Student: The target is a dehydratase from Actinomycetes, with this sequence: MTDVHELAAALREHLGARGETATTEVERGALRSFARATGDPHPVHHGDVAPPTYVAALRAPLPDLPRPAEPFRSHLHTDDEIVLHQPIRAGDVLETVAELTDVFVKEGRVGPMLFTQVTFTTTRDGEPVSTVAWTEVEHA

The starting design is a 63-residue minibinder: SDDTIEIKLNFGGAPASFDDSKPPFADARPAENDPAGRYWVADVNAEVNGRPVVIRKGYPRRR

Predicted starting complex, target first:
Amino acid sequence: MTDVHELAAALREHLGARGETATTEVERGALRSFARATGDPHPVHHGDVAPPTYVAALRAPLPDLPRPAEPFRSHLHTDDEIVLHQPIRAGDVLETVAELTDVFVKEGRVGPMLFTQVTFTTTRDGEPVSTVAWTEVEHA
Amino acid sequence: SDDTIEIKLNFGGAPASFDDSKPPFADARPAENDPAGRYWVADVNAEVNGRPVVIRKGYPRRR
Repeated sequence: MTDVHELAAALREHLGARGETATTEVERGALRSFARATGDPHPVHHGDVAPPTYVAALRAPLPDLPRPAEPFRSHLHTDDEIVLHQPIRAGDVLETVAELTDVFVKEGRVGPMLFTQVTFTTTRDGEPVSTVAWTEVEHA
Repeated sequence: SDDTIEIKLNFGGAPASFDDSKPPFADARPAENDPAGRYWVADVNAEVNGRPVVIRKGYPRRR
């Protein structure tokens, strides 16, 4: 079992590490399915414009990061922070990259808790479209 | 332009998974109006440009 503080220190050495770029061609059917599945109330999102939360479904490979020798007993998703700069439309070709952007430890009732933030940055033709900051916590 | 949309979603520490064949957290469920089975959904507390709302968030699902 890797000590949480030692793992956090190792992870901090990888702040800014990026995974491989993923390319997504935005399909109209996928956008409409997302709007239906989520019950989006806005008619514009049932056409060719993505609902804003669609960007959280864009995935890219995580960078290679230090891992514990054994999985933590608890691994929880705490929050997403989404920033959308430009609308996404059917036919767009998007590039997404995952980056380790934060690592910190908080002391909790059950001992030290390791927080990691991975930020997914999406561009279209090199222009910023969105970021999704995905925060998780792990502890014994 | 400066028409940026900011959304904050808080999941209350639900169990997480990056494996799309499993729910991304405890309250996630297969979407009902989704015959292709593409999404997990959950109702989550959110803030859209600082305004609190409850939204149904979708996540990729692999069957």

How does it sit?

Tutor: All the structures and effects on binding here are computed, with no assay behind them. The binder's first strand and the stretch after it form backbone hydrogen bonds along the target strand from H75 to L84. Its third and fourth strands meet the target's helices around A37 and T53.

Student: Step 1 is E6D/N33D/V41P. The binder's E6 grazes the target's I82 and V83, N33 grazes R36 and A37, and V41 rests on A37. What happens?

Tutor: Predicted affinity decreases sharply, and no reliable pose emerges. Proline may disrupt the binder's third strand, though the mutations cannot be judged separately.

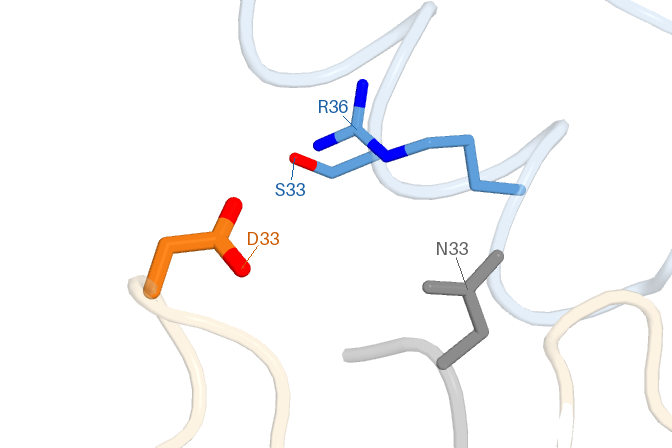
N33D, overlaid on the earlier pose near target S33 and R36, with the old side chain gray, the new one orange and target residues blue. In every panel, a dashed line is a polar contact in that particular model; some don't hold up in repeat predictions, and the text doesn't count them.

Student: Step 2 is P15L/V41L/R56S. The original residues touch target L76, A37 and T38, respectively.

Tutor: This is expected to be a weaker binder. Its placement is too uncertain for contacts to explain why.

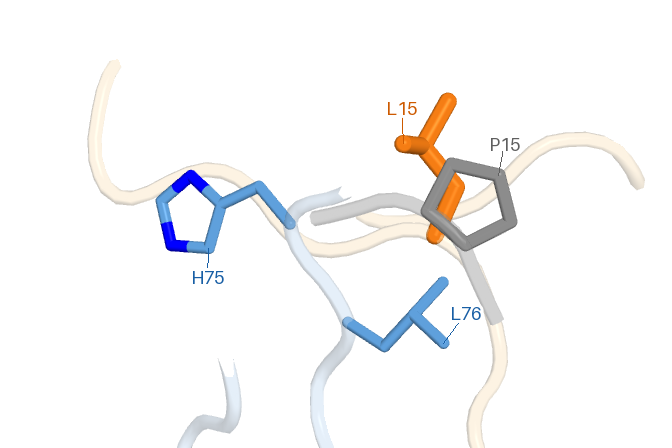
P15L beside target H75 and L76.

Student: What about step 3, L9F/F11Y/R56W? L9 lies against target D80, F11 spans H77 to D80, and R56 meets T38.

Tutor: The predicted effect is negative, again without a trustworthy pose. All three side chains grow bulkier, so crowding is one possibility.

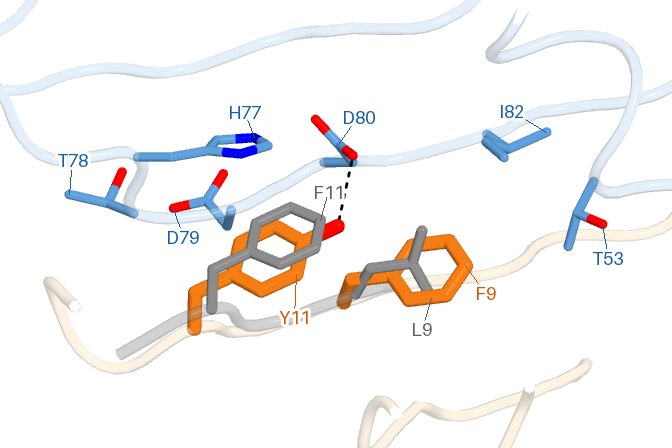
F11Y and L9F with target T53, H77 to D80, and I82.

Student: Step 4 is A16S alone. A16 has a backbone hydrogen bond to target H75 and touches L76 and H77.

Tutor: Predicted affinity is about unchanged, so the start remains the running best. Serine only brushes target H75 and E136, and binder V41 eases off A37, apparently at little cost.

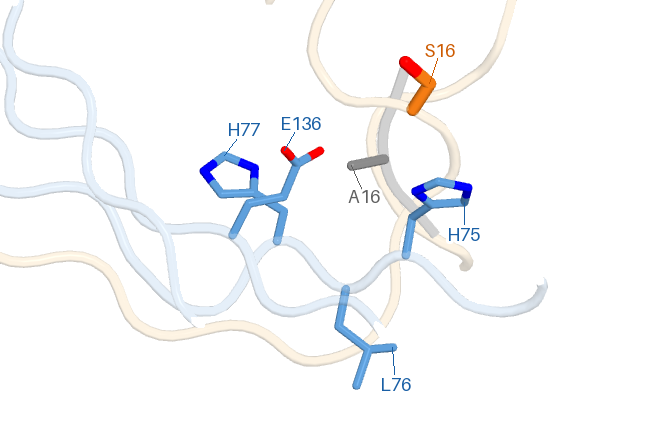
A16S with target H75, L76, H77 and E136.

Student: Step 5 is K8R/A31F/V41M. K8 sits against target E81, while A31 and V41 both meet A37.

Tutor: The predicted effect is strongly negative, and the binder cannot be placed with confidence. Two larger side chains may not fit around target A37, but that is conjecture.

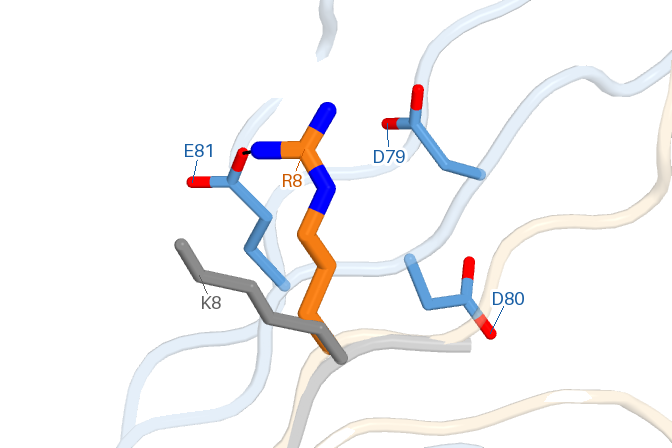
K8R near target D79, D80 and E81.

Student: And step 6, I5V/A16L/N33D? I5 touches target P52 and L84, A16 lies along H75 to H77, and N33 skims R36.

Tutor: Predicted affinity stays about level, and nothing is carried forward. Leucine reaches target W134 and E136, and aspartate forms a salt bridge with R36, but valine gives up the packing against P52 and L84. Gains and losses may cancel.

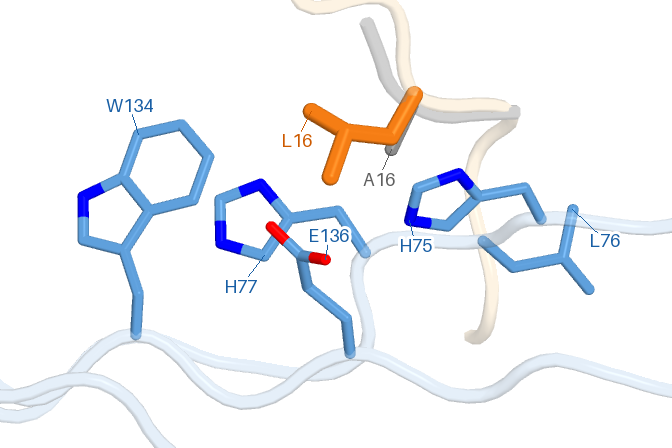
A16L among target H75, L76, H77, W134 and E136.

Student: Step 7 is E6V/A14V/F18R. E6 hardly reaches target V83, A14 bonds to the backbone of H77, and F18 rests on W134 and E136.

Tutor: Predicted affinity increases, making this the running best. V6 packs against target V83, V14 keeps the backbone bond, and R18 touches L62 and H75 while forming a salt bridge with E136. Binder G13 and Y59 gain hydrogen bonds to H77 and D80, respectively. Charge pairing and valine's preference for strands could both contribute.

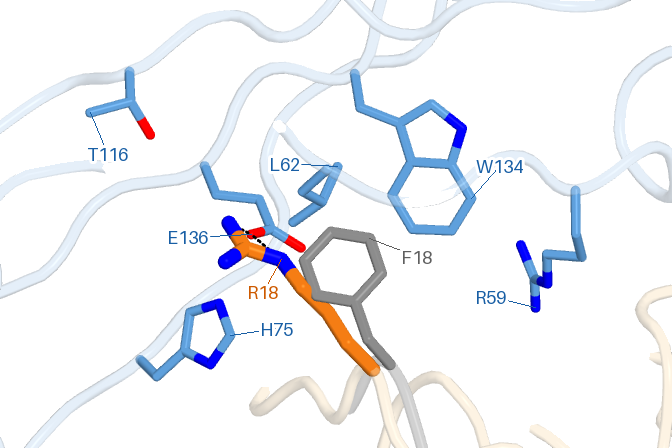
F18R with target L62, H75, W134 and E136.

Student: Step 8 puts A16S on this new background, where A16 still bonds to target H75 and touches L76 and H77.

Tutor: The predicted effect is roughly neutral, and the running best stands. Serine adds a hydrogen bond to the backbone of target H75, perhaps offset by binder R18 losing its packing there.

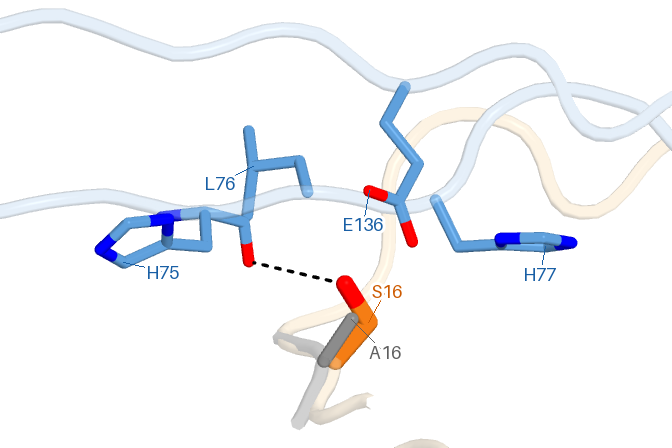
A16S beside target H75 to H77 and E136.

Student: Step 9 is V41S. By now V41 makes only glancing contact with target A37 and T38.

Tutor: Predicted affinity decreases. Serine still brushes A37, so the contacts explain little. Valine may support the binder's own strand and fold better than a small polar residue does.

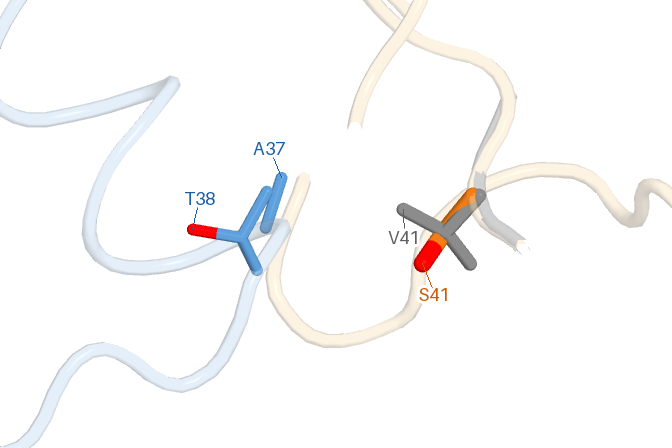
V41S near target A37 and T38.

Student: Step 10, K57V, replaces a lysine that has a salt bridge with target D80. How does it fare?

Tutor: It is expected to be a stronger binder and becomes the running best. Valine settles against target T53, while binder Y59 gains contact with A56 and G12 gains a backbone bond to T78. A compact nonpolar residue probably suits this helix face better than a flexible lysine, whose charge is costly to remove from water.

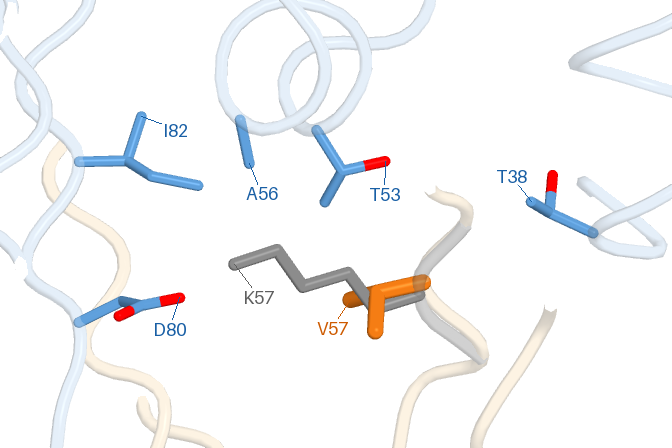
K57V with target T38, T53, A56, D80 and I82.

Student: Step 11 is K8R/V14A/A16S. K8 touches target E81, and V14 and A16 bond to the backbone at H77 and H75.

Tutor: The predicted effect is negative. R8 gains a salt bridge with target E81 and S16 its extra bond to H75, but G12 loses its bond to T78. Since A16S alone is neutral on earlier backgrounds, suspicion falls on V14A or K8R.

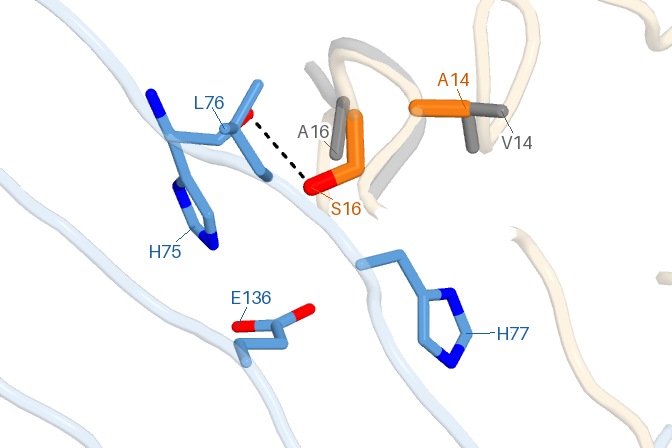
A16S and V14A along target H75 to H77, with E136.

Student: What of step 12, I5A/G12A/Y59W? I5 lies on target L84, G12 bonds to T78, and Y59 touches A56 and hydrogen-bonds to D80.

Tutor: Predicted affinity decreases. Both alanines keep the backbone bonds, but A5 no longer packs against target L84, and W59 merely grazes A56 and R59, with no bond to D80. Either loss could matter.

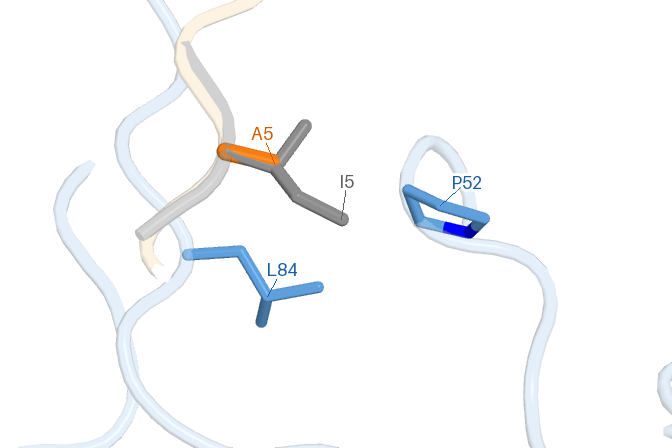
I5A beside target P52 and L84.

Student: Step 13 is R18A/I55W/Y59K. R18 meets target H75 and E136, I55 skims T53, and Y59 meets A56 and D80.

Tutor: This is expected to be a much weaker binder. W55 covers target P52 and T53, and K59 pairs with D80 and touches W134, but A18 has no lasting contact and binder Y39 loses its hold on A30 and S33. Those losses plausibly outweigh the additions.

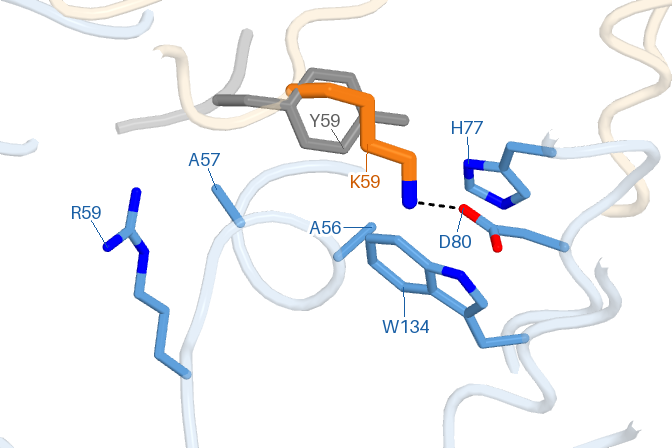
Y59K with target A56, D80 and W134.

Student: Step 14 is L9R/Y39D/R56N. L9 lies on target D80 and R56 on T38. Y39 covers S33, F34 and A37 and bonds to the backbone of A30.

Tutor: Predicted affinity decreases greatly. The pose shifts, and although R9 forms a salt bridge with target D80, D39 loses the helix, N56 scarcely reaches T38, and R18 parts from E136. Removing the aromatic ring is a likely contributor, though it is not isolated.

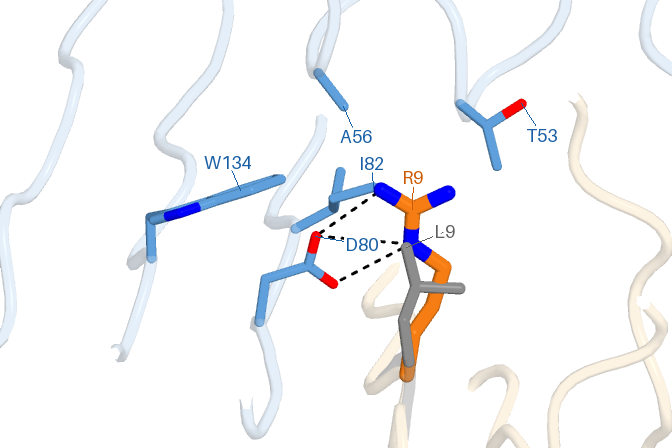
L9R among target T53, A56, D80, I82 and W134.

Student: Step 15 is S1E/N10R/N33D. All three touch the target lightly: S1 at H85, N10 at T78 and D79, and N33 at R36 and A37.

Tutor: The predicted effect is negative. E1 has no stable contact, R10 stays peripheral, and D33 leans on target R36 without a salt bridge. Binder G12 and G13 lose their backbone bonds to the target strand, which may account for the decline.

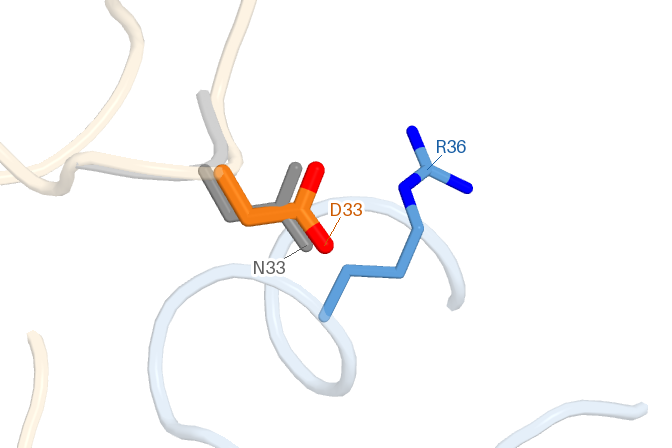
N33D beside target R36.

Student: Step 16 is A16S/A42V/V53A. A16 meets target H75 and H77, while A42 and V53 have no consistent target contact.

Tutor: Predicted affinity increases, and all three are kept. S16 adds its bond to the backbone of target H75, and V42 and A53 stay off the interface. Binder L9, F25 and Y59 gain packing against I82, H77 and A57, respectively, though Y59 loses its bond to D80. Given serine's earlier neutrality, the other two mutations may help by adjusting the binder's own packing.

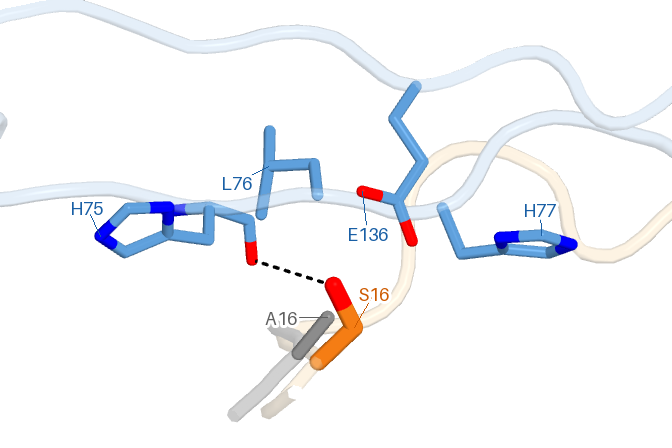
A16S with target H75, L76, H77 and E136.

Student: Which design is best overall?

Tutor: That one, which carries E6V/A14V/A16S/F18R/A42V/V53A/K57V and is expected to be a far stronger binder than the start, with a confidently modelled interface. Its sequence is: SDDTIVIKLNFGGVPSSRDDSKPPFADARPAENDPAGRYWVVDVNAEVNGRPAVIRVGYPRRR

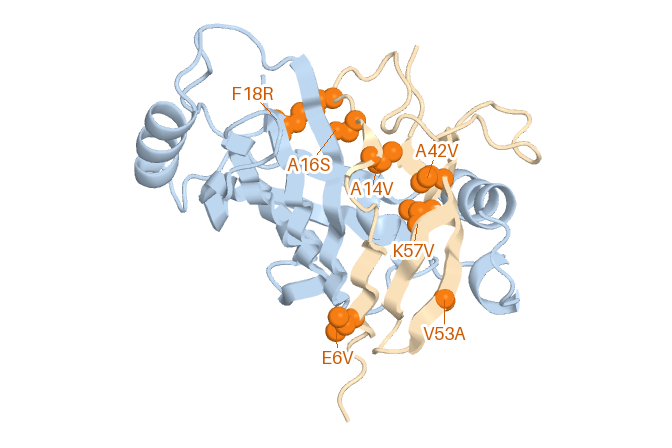
The final complex, with the target pale blue, the binder pale orange and side chains that differ from the start as orange spheres.

Student: So what does this target want from a binder?

Tutor: The predictions favor backbone pairing along target H75 to L84, supported by the binder's hydrophobic I5, I7, L9 and F11. Against the helices, they favor tyrosine at binder position 39 over target S33, F34 and A37, a compact nonpolar residue at 57 against T53, and tyrosine at 59 beside A56 and A57. Arginine at binder position 18 complements target E136, and valine at 41 seems to support the fold. Only the preferences at 41 and 57 rest on single mutations; the others are inferred from contacts and combined changes.

The predictions disfavor serine at 41, and combinations that add bulk around target A37 and T38 or strip away the contacts of binder R18, Y39 or Y59. An added salt bridge is no guarantee either: the variants that gain one to target D80 or E81 all have lower predicted affinity, while trading one for nonpolar packing at binder position 57 raises it.